# Designing a minibinder for 4-hydroxybenzoyl-CoA thioesterase

The target is the bacterial enzyme 4-hydroxybenzoyl-CoA thioesterase. The site covers the edge of a β-sheet, the adjoining sheet face and a neighboring helix.

Target sequence: MKIVHHANYVRYLELARVAWMDEHDRPYRAYVAEGLHFATIRVEVDYRRSAAFDDVLEIATWMEWVRGASLRMSYAIHREGEVLAVAATEHAMVDESGRPRRIPKDRRDALATRALSRRQGA

The 64-residue starting binder lays a strand along that edge, with helices on either side.

Starting sequence: GEEEEELEELERRAGISYATIDPRAVEDGDGDGAALDYARSRKRKFSKKFRRQVAALIRALAAR

Predicted starting complex, target first:
Amino acid sequence: MKIVHHANYVRYLELARVAWMDEHDRPYRAYVAEGLHFATIRVEVDYRRSAAFDDVLEIATWMEWVRGASLRMSYAIHREGEVLAVAATEHAMVDESGRPRRIPKDRRDALATRALSRRQGA
Amino acid sequence: GEEEEELEELERRAGISYATIDPRAVEDGDGDGAALDYARSRKRKFSKKFRRQVAALIRALAAR
């Protein structure tokens, strides 16, 4: 039985965030078409139980907050109803040269209605 | 019943997405695309045990 290395969880969080954006925001490629990217600036993982590569992982994802230039996502990773990890990531909007940019106002406003914590400052 | 309605309301208001990830699909190289498609195309219902645990986490975060 091969154990999933803890660093692999970061890839799973990214996949889950992209799926969340497809469902609740817009496809990530729409940001890219405007010359914008979400750069990951923080990753937090609380590892509670190990996972095997044979497992099918269940992931719940939601937005904790969105601000003028950044947002935070939260995740719960389970296997057959057992908690394996709880996680969060933070992302800042940047342009193609890596300079900080504000999240477009229409997207910030839309995301704020979906975030668990109502809008926190501009 | 009443619990199901409460879970559905919380899930809707919190904007939760549920998905599955297959670690082997992610590891095998075509994995980012295939694993993402698997997560998006998932038809299996998620257990109430899982949903309750997620709801508890969300309530704890909202209380902060």
């Amino acid at each position: 039985m091969k154990i999933v290395h803890h660093a692999n969880y970061v890839r799973y969080l990214e996949l889950a965030r992209v799926a969340w954006m497809d469902e609740h925001d817009r496809p990530y490629r729409a940001y890219v078409a405007e010359g914008l990217h979400f750069a990951t600036i923080r990753v937090e993982v609380d590892y509670r139980r190990s996972a095997a590569f044979d497992d099918v992982l269940e992931i719940a994802t939601w937005m904790e907050w969105v601000r003028g230039a950044s947002l935070r996502m939260s995740y719960a990773i389970h296997r057959e109803g057992e908690v394996l990890a709880v996680a969060a990531t933070e992302h800042a909007m940047v342009d193609e040269s890596g300079r900080p940019r504000r999240i477009p106002k229409d997207r910030r406003d839309a995301l704020a209605t979906r975030a668990l914590s109502r809008r926190q400052g501009a | 019943g009443e619990e199901e309605e409460e879970l559905e309301e919380l899930e809707r208001r919190a904007g939760i997405s549920y998905a599955t990830i297959d670690p082997r699909a992610v590891e095998d190289g075509d994995g980012d695309g295939a694993a993402l498609d698997y997560a998006r195309s998932r038809k299996r219902k998620f257990s109430k045990k899982f949903r309750r645990q997620v709801a508890a986490l969300i309530r704890a975060l909202a209380a902060r």

Every structure and binding effect described here is computed rather than measured. Each variant is made from, and compared with, the best design so far, called the reference. Target residues are marked as such, and all others are the binder's.

## Variant 1

Ala14 grazes target Trp62, Ile16's backbone hydrogen-bonds to target His24, Glu27 rests on target Phe53, and Leu36 covers target Val18 and Ala19. What does Ala14Ile/Ile16Tyr/Glu27Val/Leu36Trp do?

Prediction: The variant scores far below the reference. No reliable complex emerges, so crowding by the larger side chains is only a possibility.

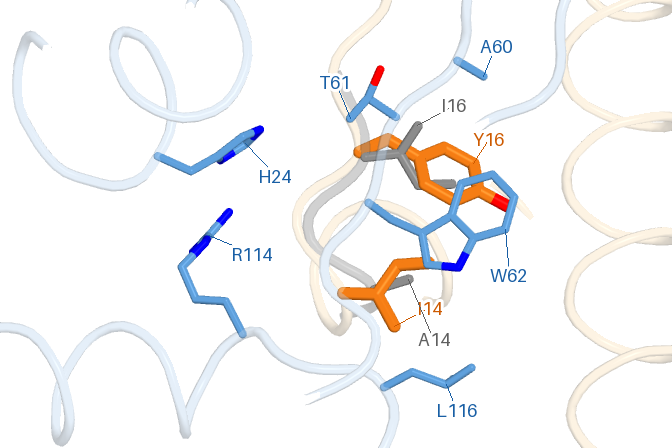
Ile16Tyr and Ala14Ile near target His24, Trp62 and Arg114, with old side chains gray, new ones orange and target residues blue. Only one of the repeated predictions is pictured each time, with dashes for its possible hydrogen bonds; only those that persist from model to model count as bonds in the text.

## Variant 2

Tyr18 lies on target Ala60, Ala35 brushes target Leu15, Arg42 has no steady partner, and Leu57 meets target Trp62 and Val86. How does Tyr18Met/Ala35Ser/Arg42Lys/Leu57Ile fare?

Prediction: It is predicted to bind more weakly. Met18 only skims target Ala60 and Ile57 loses target Val86, suggesting poorer coverage of the sheet's nonpolar face.

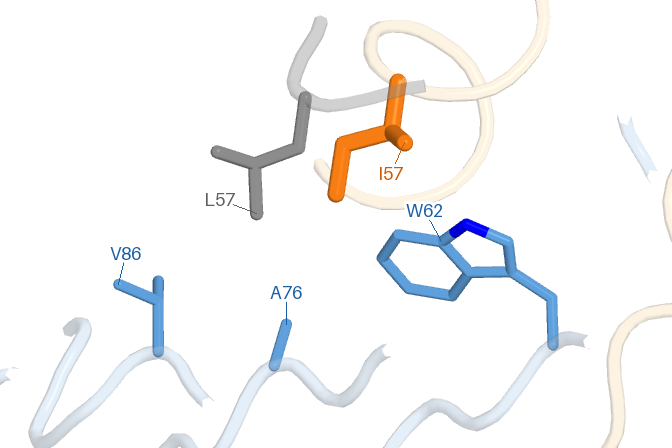
Leu57Ile beside target Trp62, Ala76 and Val86.

## Variant 3

Ile21 nestles against target Tyr12 and Leu15, Val26 against that same tyrosine, and Val54 against target Ala60 and Trp62. What follows from Ile21Ser/Val26Ile/Val54His?

Prediction: The predicted effect is strongly negative. The binder cannot be placed with confidence, plausibly because serine and histidine bring polar groups into hydrophobic patches.

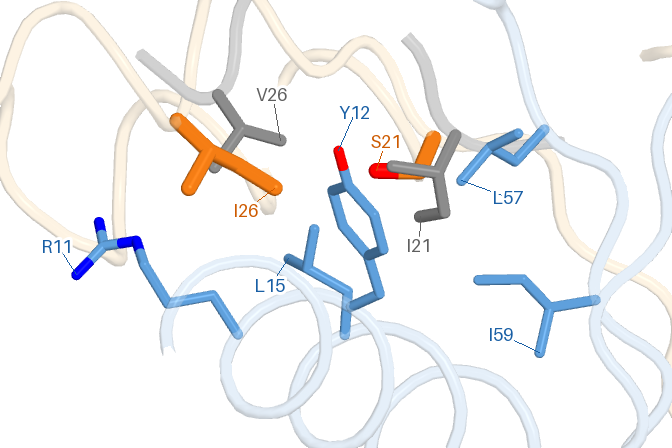
Ile21Ser and Val26Ile near target Tyr12 and Leu15.

## Variant 4

Gly15's backbone hydrogen-bonds to target Trp20 and His24, while Leu57 and Leu61 both contact target Trp62. Where does Gly15Leu/Leu57Val/Leu61Phe rank?

Prediction: It scores far below the reference. Leu15 touches target His24 and Arg114 but loses the histidine hydrogen bond, Val57 misses target Val86, and Phe61 leaves target Trp62 and Leu116 for target Glu64. A nonpolar ring probably suits that carboxylate poorly, though any of the mutations could contribute.

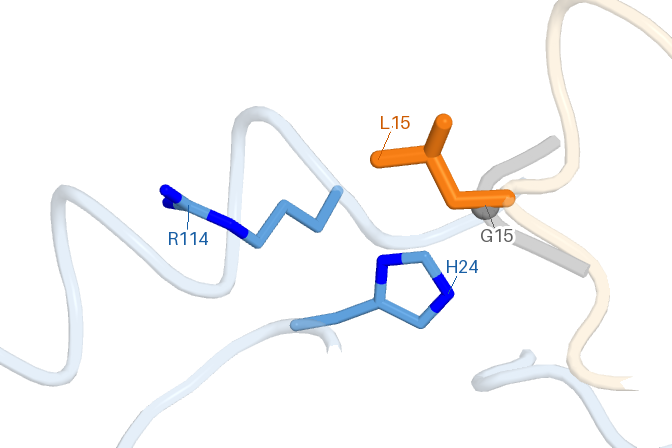
Gly15Leu beside target His24 and Arg114.

## Variant 5

Tyr18 contacts target Ala60, Pro23 sits among target Val4, Tyr12, Phe53 and Leu57, and Phe50 and Gln53 both meet target His78. What comes of Tyr18Pro/Pro23Met/Phe50Arg/Gln53Gly?

Prediction: The design is predicted to bind far more weakly. It yields no dependable structure to inspect, but proline generally disrupts strands, glycine destabilizes helices, and arginine would put charge where a ring was packed.

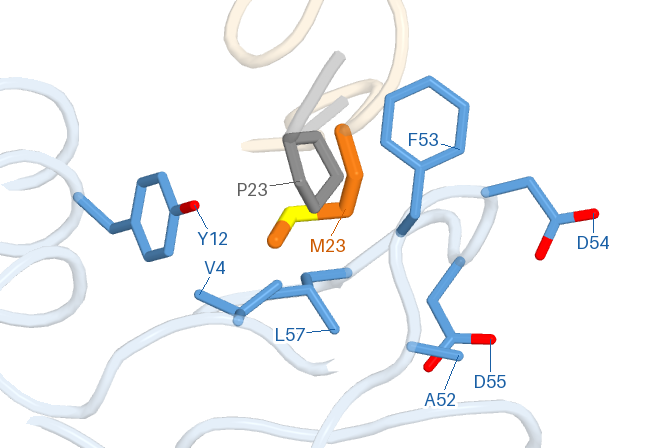
Pro23Met among target Val4, Tyr12, Phe53 and Leu57.

## Variant 6

Val26 touches target Tyr12, Arg40 forms a salt bridge with target Asp22, Leu57 meets target Trp62 and Val86, and Arg64 is unengaged. How does Val26Ala/Arg40Phe/Leu57Asp/Arg64Trp compare?

Prediction: The predicted effect is negative. Phe40 finds target Leu15, Ala16 and Ala19, but Ala26 hardly reaches the tyrosine and Asp57 disengages. The lost hydrophobic packing may outweigh the gain.

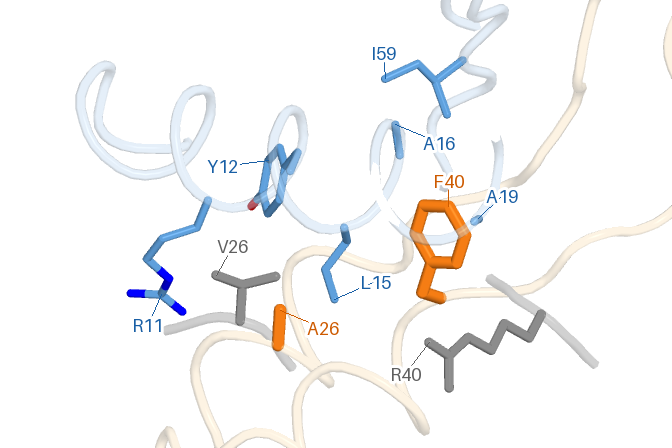
Arg40Phe and Val26Ala near target Tyr12, Leu15 and Ala19, with the old binder overlaid on the new pose.

## Variant 7

Ser17 hydrogen-bonds to target Glu23 and His24, Arg44 makes no lasting contact, and Lys49 leans on target Gly81. What is the effect of Ser17Asn/Arg44Tyr/Lys49Leu?

Prediction: The variant scores about level with the reference and is not kept. Asn17 retains backbone pairing with target Thr61 but loses the side-chain hydrogen bonds. A new one from Tyr44 to target Glu58 may compensate.

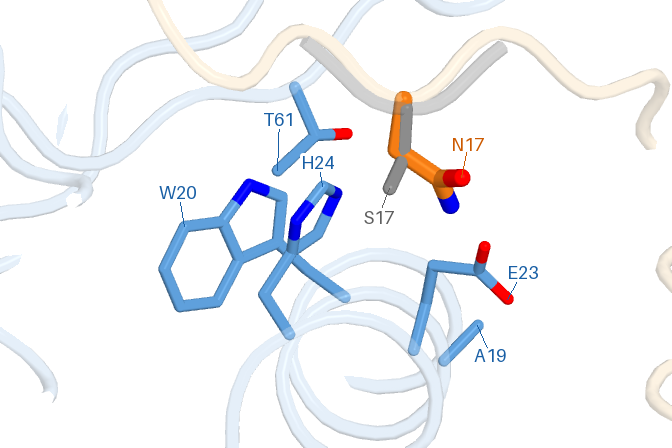
Ser17Asn near target Trp20, Glu23, His24 and Thr61.

## Variant 8

Ala35 brushes target Leu15, Leu36 covers target Val18 and Ala19, and Phe50 spans target Glu58, Ile59, Ala60 and His78. What happens with Ala35His/Leu36Gln/Phe50Leu?

Prediction: It is predicted to bind more weakly. His35 and Gln36 make no steady contact, and Leu50 no longer reaches target Ile59 or Ala60. Thinner packing on both helix and sheet is the likely cause.

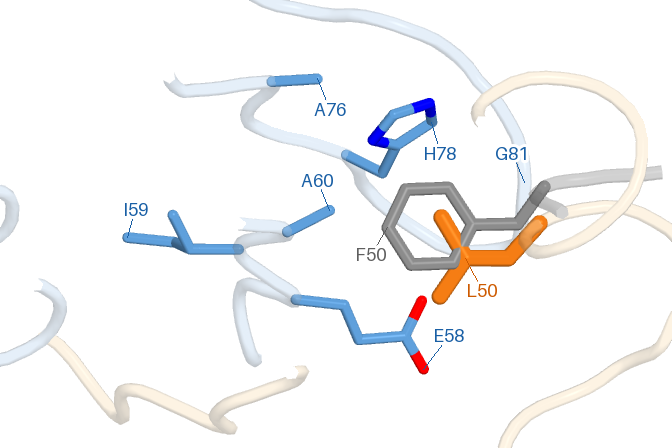
Phe50Leu beside target Glu58, Ile59, Ala60 and His78.

## Variant 9

Arg24 and Arg40 form salt bridges with target Asp54 and Asp22 respectively, Glu27 rests on target Phe53, and Gln53 hydrogen-bonds to target His78. How does Arg24His/Glu27Tyr/Arg40Asn/Gln53His score?

Prediction: The predicted effect is roughly neutral, and the reference stays. His53 preserves the bond to target His78 and adds contact with target Val83. The salt bridges disappear, suggesting they are dispensable here.

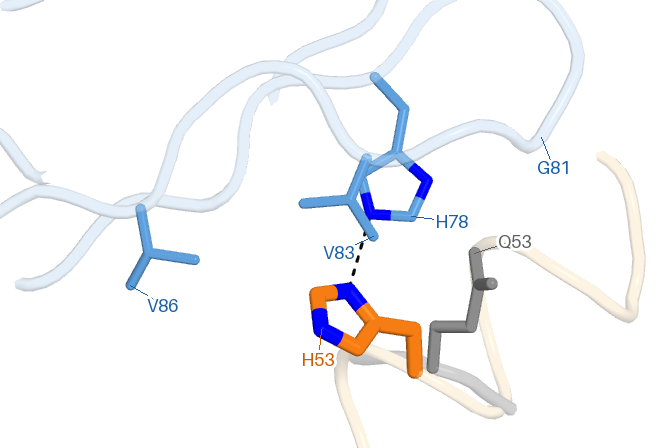
Gln53His near target His78, Gly81 and Val83.

## Variant 10

Ser17 hydrogen-bonds to target Glu23 and His24, Asp32 pairs with target Arg11, and Ile58 contacts target Trp62 and Leu116. What does Ser17Thr/Asp32Ser/Ile58Phe bring?

Prediction: Predicted binding is about unchanged, so the mutations are dropped. Thr17 keeps the hydroxyl's bonds and Phe58 the same hydrophobic partners, which probably explains the tolerance. Ser32 gives up the salt bridge at little apparent cost.

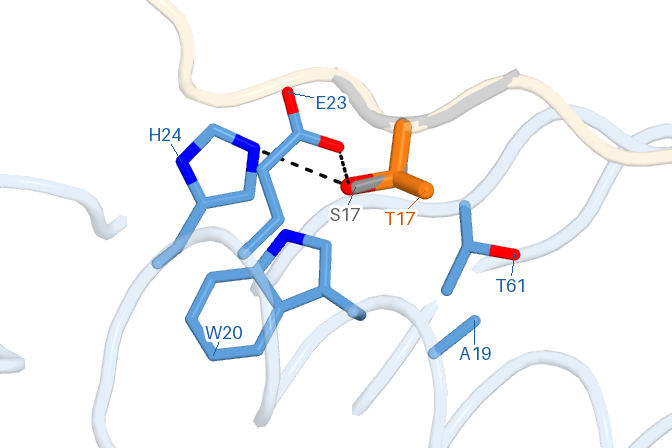
Ser17Thr near target Trp20, Glu23 and His24.

## Variant 11

Asp22 grazes target Phe53 and Asp55, Arg40 pairs with the target's own Asp22, and Arg42 is unengaged. Where does Asp22Ser/Arg40Val/Arg42Glu land?

Prediction: It scores below the reference. Val40 only skims target Ala19, and Pro23 loses target Val4, Tyr12 and Leu57. Since variant 9 tolerates losing the Arg40 salt bridge, a wider shift in packing may be responsible.

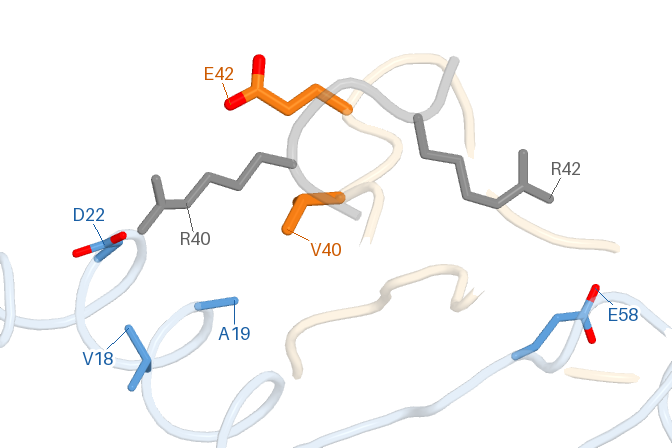
Arg40Val and Arg42Glu near target Ala19, Asp22 and Glu58.

## Variant 12

Tyr18 and Val54 both touch target Ala60, Val54 also meets target Trp62, and Arg44 has no steady partner. What results from Tyr18Leu/Arg44Leu/Val54Tyr?

Prediction: The predicted effect is strongly negative, with no trustworthy binding arrangement. As in variant 3, a ring replaces Val54, hinting that this position has little spare room.

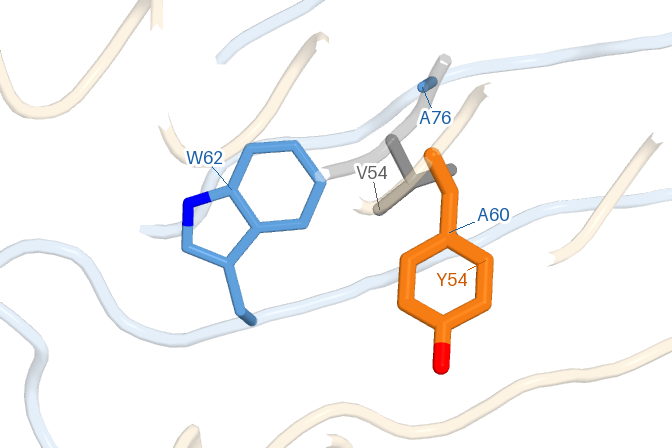
Val54Tyr beside target Ala60, Trp62 and Ala76.

## Variant 13

Arg13 brushes target Arg114, Ile21 contacts target Tyr12 and Leu15, Asp32 pairs with target Arg11, and Ile58 meets target Trp62 and Leu116. How does Arg13Leu/Ile21Tyr/Asp32Asn/Ile58Val fare?

Prediction: It scores about the same as the reference, which remains in place. Tyr21 maintains the packing and hydrogen-bonds to target Arg11, Asn32 loses the salt bridge, and Val58 keeps its partners. Positions 21 and 58 seem to accept different sizes of largely hydrophobic side chain.

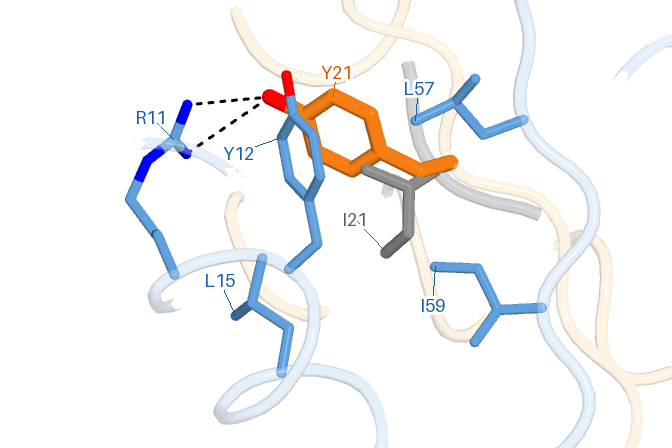
Ile21Tyr near target Arg11, Tyr12 and Leu15.

## Variant 14

Ser17 hydrogen-bonds to target Glu23 and His24, Val26 touches target Tyr12, Asp32 pairs with target Arg11, and Phe50 covers the edge strand. What does Ser17Lys/Val26Leu/Asp32Met/Phe50Leu do?

Prediction: The variant is predicted to bind more weakly. Leu26 and Met32 reach target Leu15, but Lys17 loses the hydroxyl's bonds and Leu50 again releases target Ile59 and Ala60. The parallel with variant 8 suggests that the ring matters, without isolating it.

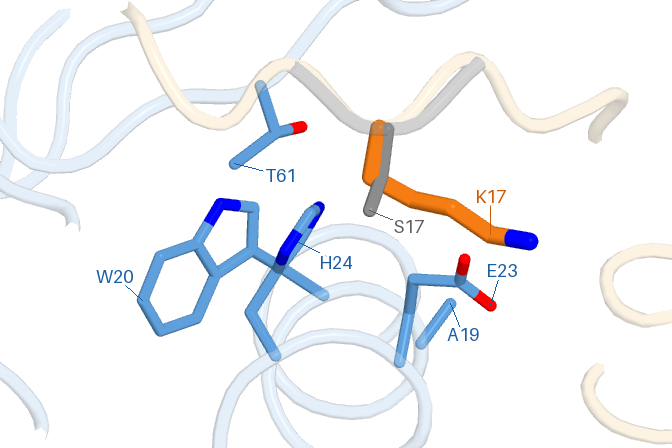
Ser17Lys near target Ala19, Trp20 and Glu23.

## Variant 15

Pro23 sits among target Val4, Tyr12, Phe53 and Leu57, Leu61 contacts target Trp62 and Leu116, and Ala62 is unengaged. What follows from Pro23Val/Leu61Arg/Ala62Leu?

Prediction: The predicted effect is positive, and this becomes the reference. Val23 keeps most of the packing and forms a backbone hydrogen bond with target Asp55, while Arg24's backbone bonds to target Phe53. Valine has the amide hydrogen that proline lacks, which plausibly lets the strand pairing extend. Arg61's salt bridge with target Glu64 and Leu62's contact with target Leu116 may also help.

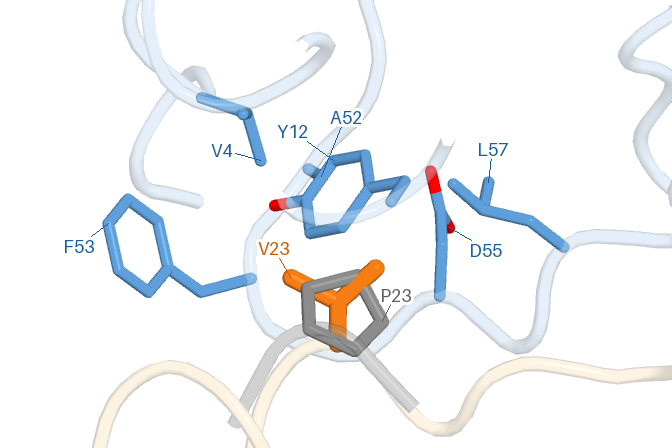
Pro23Val among target Tyr12, Phe53, Asp55 and Leu57.

## Variant 16

Glu27 now hydrogen-bonds to target Asn8 and Tyr12, while Arg13, Leu36 and Leu57 lightly touch target Arg119, Leu15 and Trp62 respectively. How does Arg13Tyr/Glu27Pro/Leu36Gln/Leu57Phe compare?

Prediction: It scores below the new reference. Tyr13 and Phe57 gain packing, but Pro27 loses the hydrogen bonds, and Arg24 loses its bonds to target Phe53 and Asp54. Proline may distort this short binder helix.

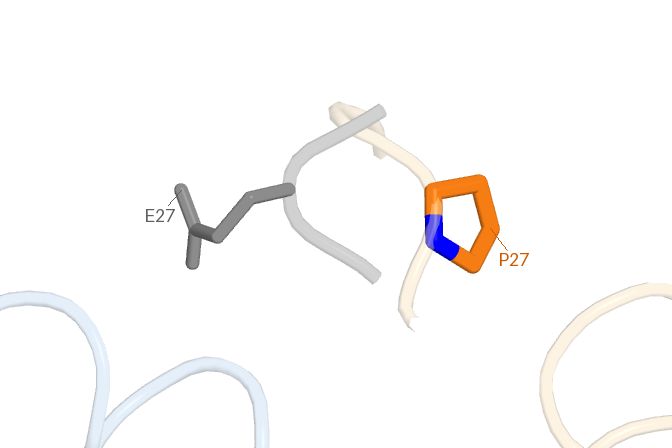
Glu27Pro with the old binder overlaid on the new pose and no target residue near enough to draw.

## Variant 17

Asp22 grazes target Asp55, Val26 and Glu27 both engage target Tyr12, and Arg61 pairs with target Glu64. What comes of Asp22Glu/Val26Lys/Glu27Asp/Arg61Tyr?

Prediction: It is predicted to bind more weakly. Lys26 leaves the tyrosine, and Asp27, perhaps too short, makes no steady contact. Tyr61 lies against target Glu64 but cannot form a salt bridge, so both ends of the interface probably suffer.

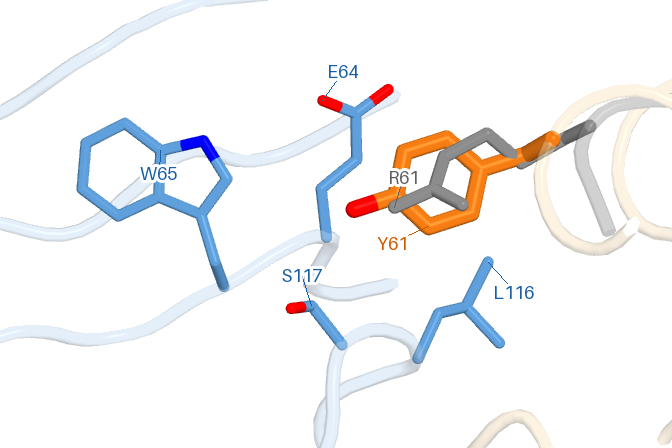
Arg61Tyr near target Glu64, Leu116 and Ser117.

## Variant 18

Ala19 pairs its backbone with target Ile59, Thr20 touches target Val56, Gly33 is unengaged, and Gln53 hydrogen-bonds to target His78 and Gly81. Where does Ala19Ile/Thr20Arg/Gly33Glu/Gln53Asp rank?

Prediction: It is predicted to bind more tightly and becomes the reference. Ile19 reaches target Ala16 and Ala19, and Arg20 adds a salt bridge with target Glu58. Neighboring strand side chains point opposite ways, so one can fill a nonpolar gap while the next meets a charge. These gains likely outweigh the hydrogen bonds lost at Asp53. Glu33 finds no partner.

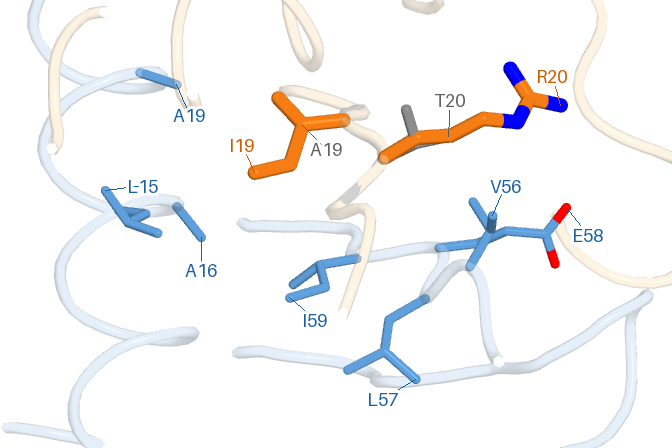
Ala19Ile and Thr20Arg near target Ala16, Ala19, Val56 and Glu58.

## Variant 19

Gly15's backbone bonds to target Trp20 and His24, Val26 contacts target Arg11 and Tyr12, and Asp53 rests on target His78. What happens with Gly15Phe/Val26Glu/Asp53Gln?

Prediction: The predicted effect is negative. Phe15 meets target His24 and Arg114, Glu26 pairs with target Arg11, and Gln53 recovers its hydrogen bonds. Meanwhile, Arg20 loses its salt bridge and Asp30 its backbone bond to target Arg11. These mixed changes do not clearly explain the result.

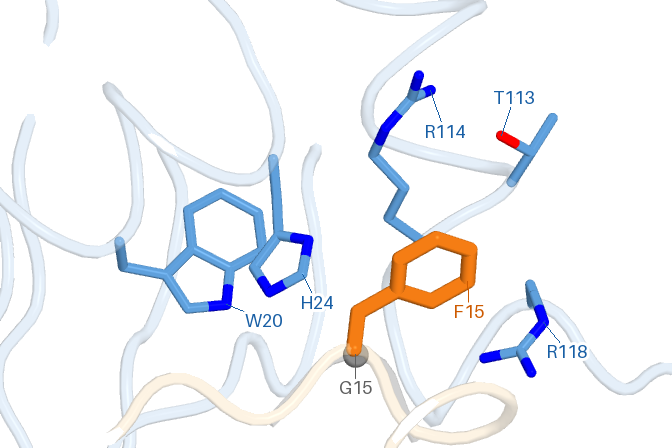
Gly15Phe near target Trp20, His24 and Arg114.

## The best design

Variant 18 is the best overall, carrying Pro23Val/Leu61Arg/Ala62Leu together with Ala19Ile/Thr20Arg/Gly33Glu/Gln53Asp. It scores far above the start, and its interface is predicted with confidence.

Final sequence: GEEEEELEELERRAGISYIRIDVRAVEDGDGDEAALDYARSRKRKFSKKFRRDVAALIRARLAR

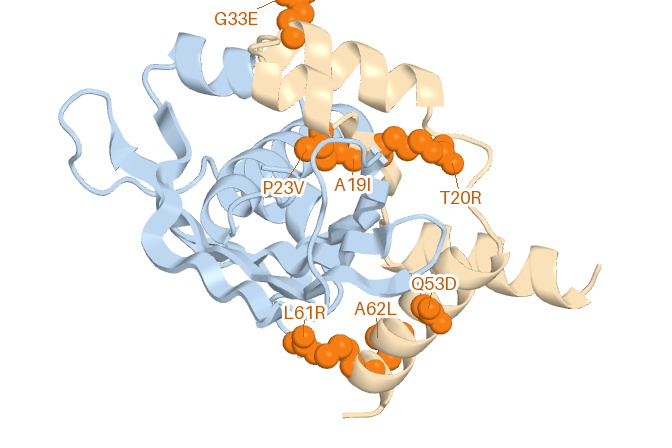
The final complex, with the target pale blue, the binder pale orange and side chains that differ from the start as orange spheres.

## What this target wants

Because the mutations come in groups, preferences at single positions are inferences. The predictions favor backbone pairing from binder position 17 through 24, running from target Thr61 to Phe53. Along it, they favor serine or threonine at 17, hydrophobic side chains at 19 and 21 facing the target helix, arginine at 20 beside target Glu58, and valine over proline at 23.

Around the target helix, the favored design keeps Val26 and Leu36 for packing and Glu27 for hydrogen bonds. Across the sheet face, it uses aromatic Tyr18 and Phe50, compact Val54, and nonpolar Leu57 and Ile58 by target Trp62, with Arg61 reaching target Glu64.

The predictions disfavor bulk at 15 and 54, rings at 61, proline at 18 or 27, and small polar or charged residues in the hydrophobic patches. The salt bridges from positions 24, 32 and 40 appear more expendable, at least in the starting design.